# Fitting a nanobody to the helices of a Bifidobacterium peptidase

How do you grip a surface where oily side chains sit right beside charged ones? On this ImmA/IrrE family metallo-endopeptidase from Bifidobacterium, a mostly helical site mixes isoleucine, methionine and alanines with glutamate and arginine. A binder has to cover the nonpolar parts without burying a charge that has no partner.

Target sequence: MGYEDLLAEALRLGVKVRERELSPGRCGCYYAPGRLIIIDETLPDFARRCTLVHELVHARHHDRGCGTTYGAKAERRARRETALRLINPTEYAIAERMYEGDSFLIAQALDVTVQVVEDYKEMLHDSVAV

Starting nanobody: EVQLVESGGGLVQPGGSLTLSCAASGFTVSDYAMAWYRQAPGKKRELVAAILRSGKTLYMDSVKGRFTISRDNAKNSVYLQMNSLRAEDTAVYYCARFSDDEEDLLSWGQGTLVTVSS

Predicted structure:
């Protein structure tokens, strides 16, 4: 799944994508009124790809702004959907076995952010019946 | 019919090098995660190196820096370049393809023997 394919997806959704420098600690955002995704231009390629997938989830669900209780639920959903989209279960299993669950090494192997790996792990734990 | 044919094994001195080849047919190697496993006498088969669909490579600690997995999509083949070989690298080496449907349904080759001995 390449960055250009994600840009084509944004176009099909009627969503504009701009890259610009954002505040430290902020990788991207989705501005619903303008149907605009902003990606931090300083991110490395793999992180830009992960961020764009994340913001596209918000755009598909028509999520509104950040910092609300509803925004928190939307953010959790976006993290889960991002992880499911970016991580192939078979390749995750290979990387997890090879690196004994080390999220940093797994993230390097799968070409995703550590956060995406951690979100995927959380989903696996949440799906286990207790 | 999925087939994986390993070749390139043999007898080599410690510190030597070998290149293992895996010729694949019945599928396109770049559509799957591919790997090399090895099995020494009396030991469990272990994952040595993998190449993911993206081309990213993974290595077990004991071979990292000495072994290189690669693929040639035009020849539909996977390779394992083994350098700085040690006695503990002695094993039968197997090429494997991972199935997205079920992990237990790995496709395996027949194996090629690598012996590292003085």
């Amino acid at each position: 799944m390449g960055y250009e394919d994600l840009l084509a997806e944004a176009l099909r959704l009627g969503v504009k994508v701009r890259e610009r420098e954002l505040s430290p600690g902020r990788c991207g955002c989705y501005y619903a009124p303008g149907r605009l995704i902003i990606i931090d231009e300083t991110l490395p390629d793999f992180a830009r790809r992960c961020t764009l997938v994340h913001e596209l989830v918000h755009a598909r669900h028509h999520d509104r702004g950040c910092g609300t209780t509803y925004g928190a639920k939307a953010e959790r959903r976006a993290r889960r959907e991002t992880a499911l989209r970016l991580i192939n279960p078979t390749e995750y299993a290979i990387a997890e076995r090879m690196y004994e669950g080390d999220s940093f090494l797994i993230a390097q192997a799968l070409d995703v952010t550590v956060q995406v790996v951690e979100d995927y792990k959380e989903m696996l734990h949440d799906s286990v019946a207790v | 019919e999925v087939q994986l044919v390993e070749s390139g094994g043999g007898l080599v001195q410690p510190g030597g090098s070998l290149t293992l080849s895996c010729a694949a047919s019945g599928f396109t190697v770049s559509d799957y995660a591919m790997a090399w496993y090895r099995q020494a006498p009396g030991k469990k088969r272990e994952l040595v190196a993998a190449i993911l669909r993206s081309g990213k490579t993974l290595y077990m600690d004991s071979v990292k820096g000495r072994f290189t997995i690669s693929r040639d999509n035009a020849k539909n083949s996977v390779y394992l370049q083994m350098n700085s070989l040690r006695a503990e690298d002695t094993a039968v080496y197997y090429c494997a393809r991972f199935s997205d449907d079920e992990e237990d349904l790995l496709s395996w080759g027949q194996g090629t023997l690598v012996t590292v001995s003085s």

All structures and outcomes here are computed, with nothing measured. Numbering runs sequentially along each chain and follows no antibody scheme.

At the start, the binder's CDR2 loop rests L52 on target E91 and I94, pairs R53 with target E91, and sets K56 against target A109, with L58 alongside. CDR3's F98 meets target T90 and I94, and framework L47 touches target M98. Each candidate is built from and compared with the template, the best design so far.

## Around target E91 and I94

Due to R53H+F98L, the predicted interaction is severely undermined. In the template, R53 makes a salt bridge and a backbone hydrogen bond to target E91. Histidine is shorter and mostly neutral, and leucine offers less surface than phenylalanine. Either could matter, but the candidate has no reliable pose to inspect.

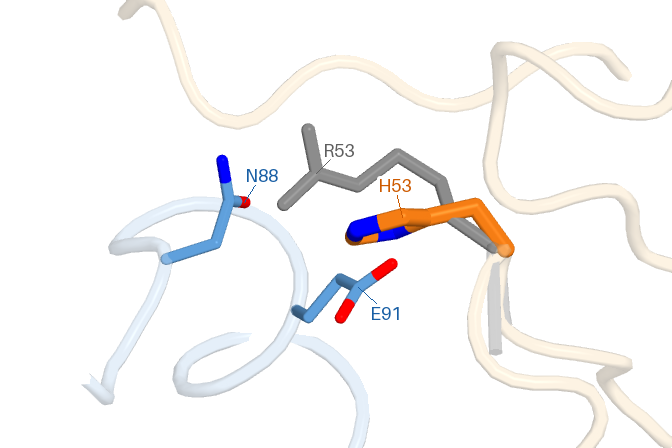
R53H overlaid on the template's pose, with the old side chain gray, the new one orange, and target N88 and E91 blue. Only one of the repeated predictions is pictured each time, with dashes for its possible hydrogen bonds; the description keeps to bonds found in a majority of the models.

For R53H+L58V, the computed call is worse. H53 keeps the backbone hydrogen bond to target E91 but forfeits the salt bridge. Where L58 covers target A95, M98, Y99 and A109, the smaller valine reaches only M98 and Y99. Lost charge pairing and thinner packing may both contribute.

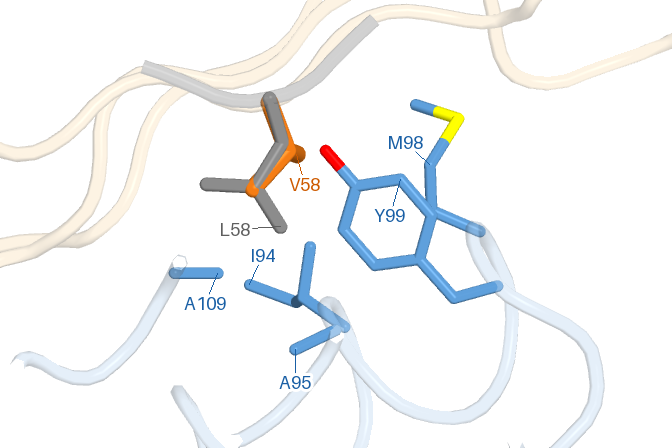
L58V beside target A95, M98, Y99 and A109.

If the binder undergoes R53W+Y59N, its complex is expected to form far less readily. Binder Y59 only grazes target M98 and Y99, so suspicion falls on tryptophan, which cannot answer target E91's charge. Without a dependable pose, that remains a guess.

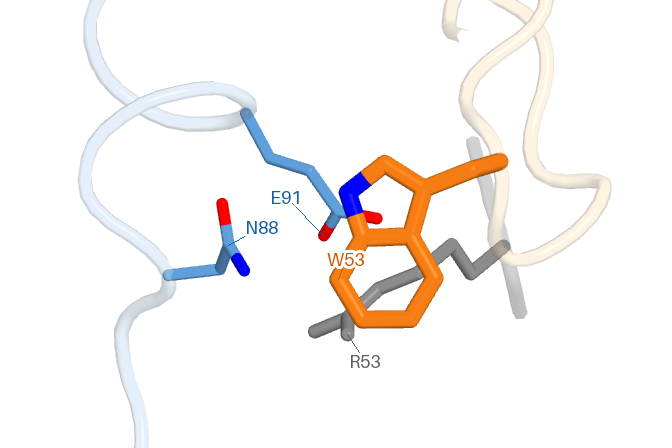
R53W near target N88 and E91.

Provided T57I+F98Q is present, the binder's modelled hold loosens. Binder position 57 makes no lasting contact either way. Q98 still touches target I94 and hydrogen-bonds to R97, but gives up T90, and binder R53 loses its salt bridge. The new polar contact apparently cannot cover those losses.

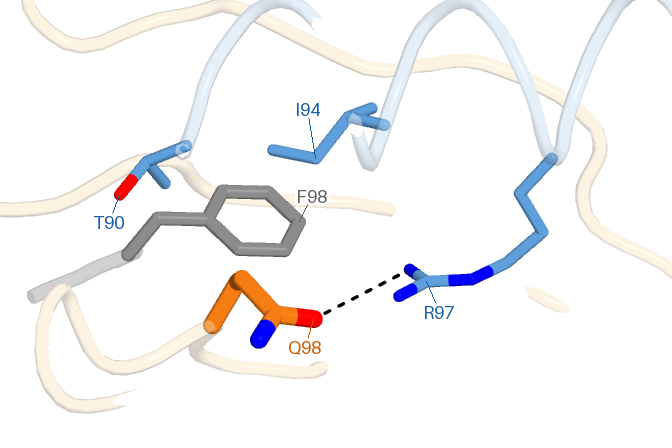
F98Q among target T90, I94 and R97.

With L52H+R53K, the predicted interaction is badly undermined, and no trustworthy pose emerges. Histidine brings polarity to where leucine lies on target I94, while lysine keeps arginine's charge with less reach and fewer hydrogen-bond donors. Their effects cannot be separated, and the starting design remains the template.

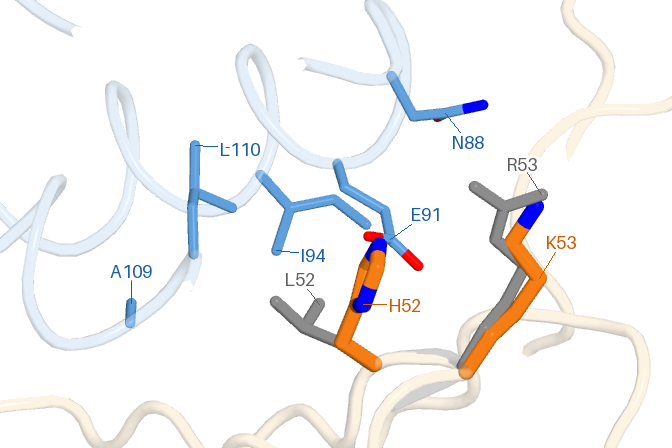
L52H+R53K overlaid on the template's pose, near target E91, I94 and A109.

## Target A109 and the binder's CDR1

For K56Y+D100L, the computed call is better. K56 touches only target A109, whereas Y56 lies against Q108 too, plausibly because a broad ring suits this small-residue surface. Binder L52 takes over from L58 in touching target A109. Binder position 100 stays peripheral, brushing target A93 instead of N88 and T90. The contacts point to tyrosine, though neither substitution is tested alone. Both enter the template.

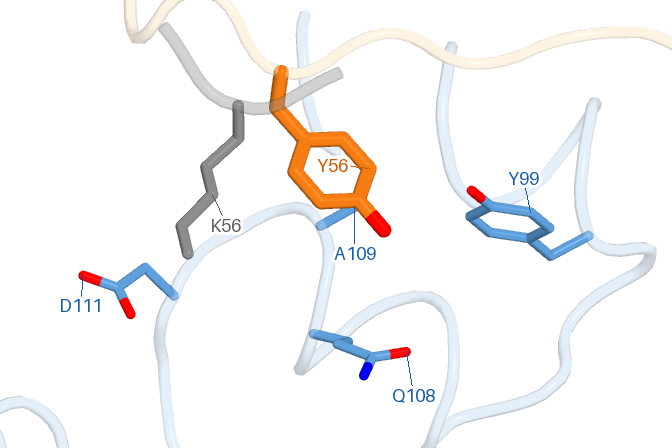
K56Y beside target Q108 and A109.

If the binder takes on A33P+D104E, the complex is predicted to form more readily. In CDR1, A33 hardly reaches target E91 and I94, while proline sits against both, perhaps filling a gap with its compact ring. Binder position 104 has no stable contact before or after. Elsewhere, L100 gains a backbone hydrogen bond to target N88 and E103 meets target A93, although L47 leaves target R97 and R53 leaves target N88. Both substitutions carry forward.

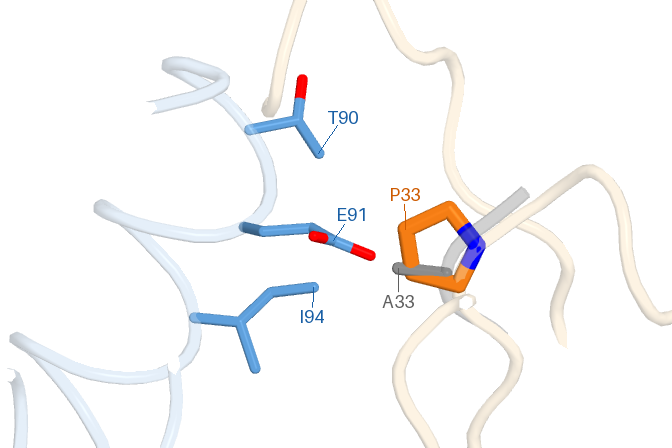
A33P beside target T90, E91 and I94.

## CDR2's position 56 and the CDR3 loop

Once Y56H+F98D is present, the modelled hold loosens sharply. The smaller H56 keeps target A109 but loses Q108. D98 abandons target I94 and scarcely meets T90, and backbone hydrogen bonds from S99 to target T90 and L100 to target N88 disappear. A short carboxylate seems a poor substitute for a ring on this nonpolar patch.

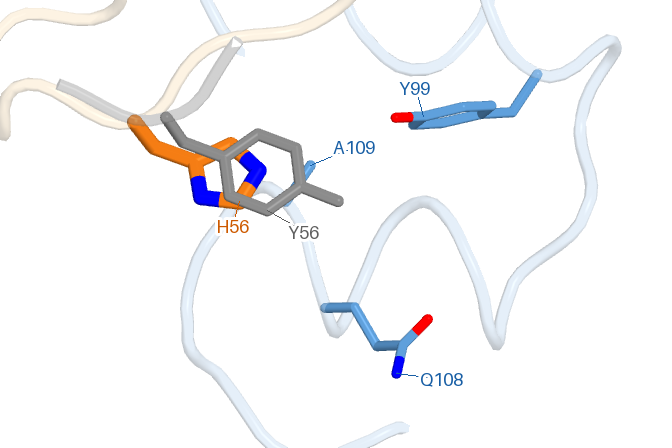
Y56H near target Y99, Q108 and A109.

Due to P33T+Y56N+L100R, the predicted interaction is greatly weakened. Two rings that rest on the target become small polar groups, and a charge arrives where L100 makes backbone hydrogen bonds to target N88 and T90. The pose is too uncertain to show which matters most.

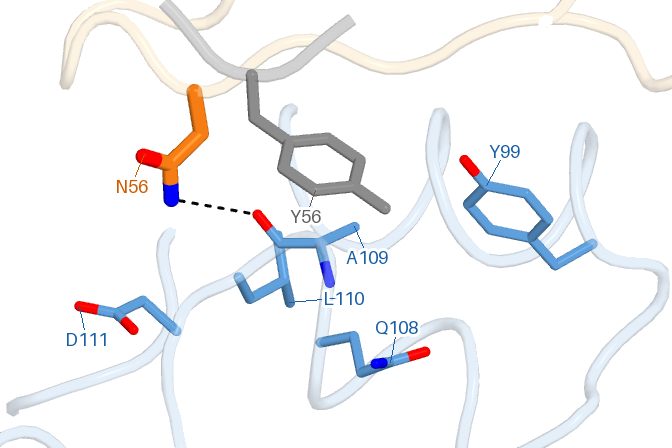
Y56N near target Y99, Q108 and A109.

For Y56K+L100D, which restores two starting residues, the computed call is far worse. Lysine merely skims target Q108 and A109. D100 hydrogen-bonds to target T90 but no longer to N88, and binder S99 loses its bond to target T90. This supports the tyrosine and leucine pair without dividing the credit.

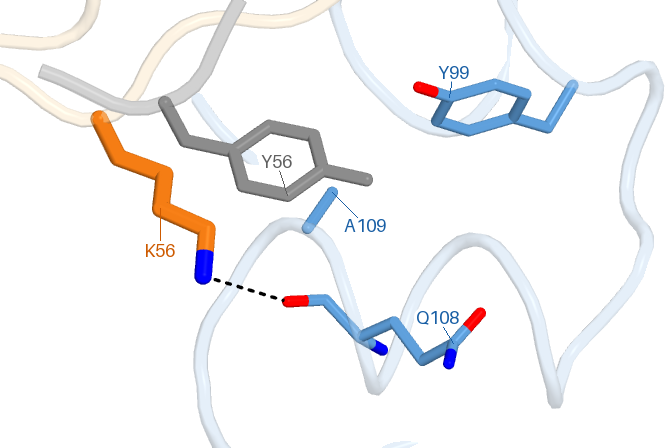
Y56K beside target Y99, Q108 and A109.

If the binder undergoes Y56G+E103F, the complex is expected to form much less readily. F103 spreads over target A93, I94 and R97, where glutamate touches T90 and A93. Glycine, however, leaves target Q108 and nearly loses A109, and binder L52 comes off target I94 and A109. The CDR2 losses may outweigh anything the new ring offers.

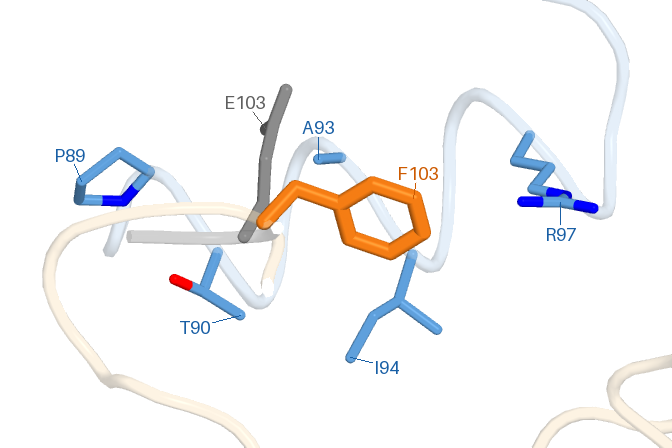
E103F against target A93, I94 and R97.

Provided D101E+E103K+L105P is present, the predicted hold tightens. D101 only brushes target T90, but E101 and its neighbor E102 both make backbone hydrogen bonds to it. K103 stays on target A93 and trades T90 for a backbone hydrogen bond to R97, which also gains a salt bridge from binder E104.

Binder position 105 has no steady contact as leucine or proline. Since most of the new bonds involve backbone, a better-seated loop is a reasonable inference, perhaps helped by proline's stiffness. All three substitutions join the template.

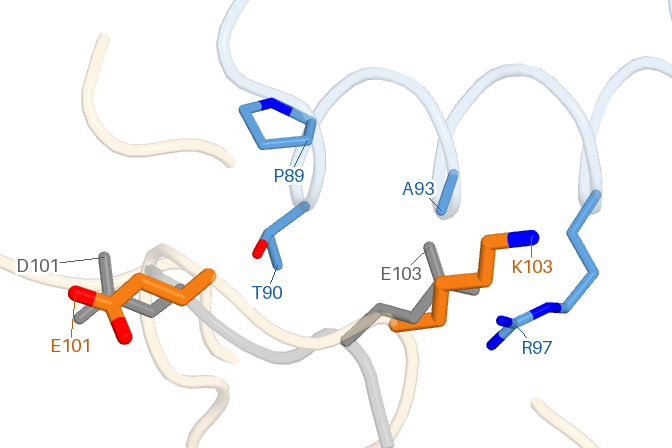
E103K+D101E near target T90, A93 and R97.

## The binder's positions 52 and 98

With L52D+F98M, the modelled interaction is heavily undermined, leaving no convincing pose. L52 lies on target E91, I94 and A109, so aspartate would put a negative charge beside a glutamate and nonpolar groups. Methionine also replaces the flat ring on target T90 and I94 with a flexible chain. Both may cost something.

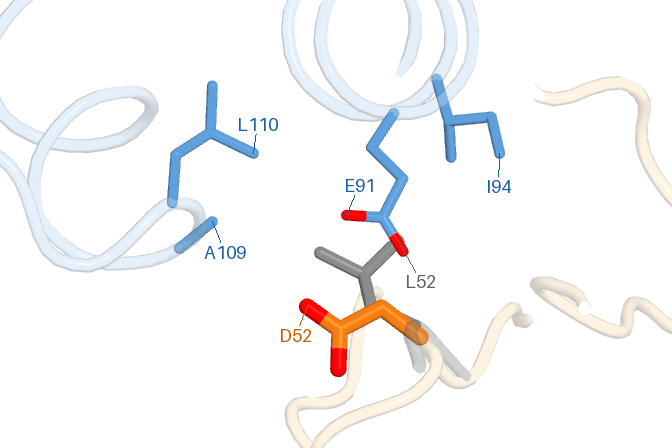
L52D overlaid on the template's pose, near target E91, I94 and A109.

For P33S+Y56K+F98E, the computed call is far worse. Serine gives up proline's packing on target E91 and I94, and lysine touches target L110 instead of Q108 and A109. E98 keeps target I94 and forms a salt bridge with R97, but binder R53 loses its own with target E91. A new ion pair apparently cannot offset so much disruption.

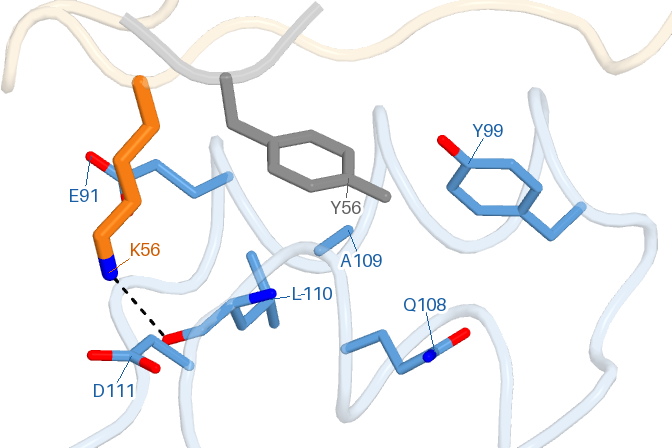
Y56K near target Q108, A109 and L110.

If the binder undergoes L52D+S99A, its complex is predicted to form far less readily. D52 touches target T90 and sits close to the like-charged E91. The pose shifts: binder P33 leaves target E91 and I94, framework Y37 loses its hydrogen bond to target R97, and binder position 99 moves its backbone bond from target T90 to R97. Charge repulsion would fit both L52D candidates, though neither isolates it.

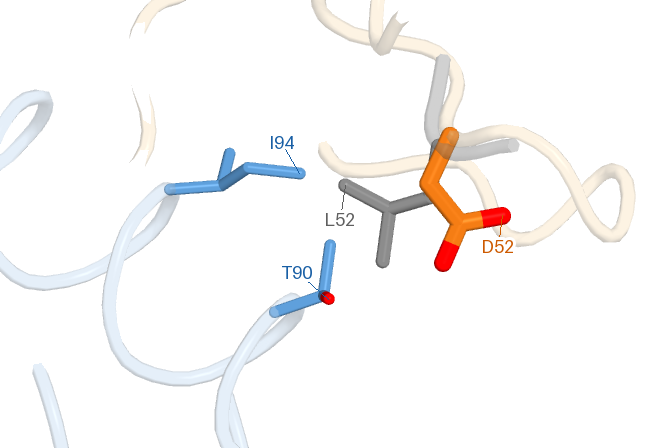
L52D near target T90 and I94, with the template overlaid on the new pose.

## The whole interface

The best design carries A33P+K56Y+D100L+D101E+E103K+D104E+L105P. It is predicted to bind far better than the start, with a confidently modelled interface.

Final sequence: EVQLVESGGGLVQPGGSLTLSCAASGFTVSDYPMAWYRQAPGKKRELVAAILRSGYTLYMDSVKGRFTISRDNAKNSVYLQMNSLRAEDTAVYYCARFSLEEKEPLSWGQGTLVTVSS

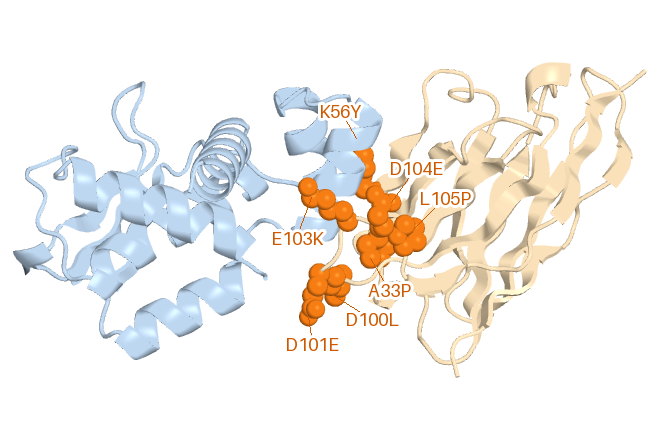
The final complex, with the target pale blue, the binder pale orange and the changed side chains as orange spheres.

The predictions favor nonpolar cover for target I94, supplied by a compact P33, an aliphatic L52 and an aromatic F98. Nearby, they favor tyrosine at binder position 56 against target Q108 and A109, leucine at 58 across target A95, M98 and Y99, and arginine at 53 opposite target E91. CDR3 fares best when it makes backbone hydrogen bonds with target N88, T90 and R97 and brings its E104 to that arginine.

They disfavor candidates with an acid at binder position 52, a polar or acidic residue at 98, a smaller or more flexible side chain at 56, or a replacement for R53. Because the substitutions always come in groups, these preferences are inferred from combinations.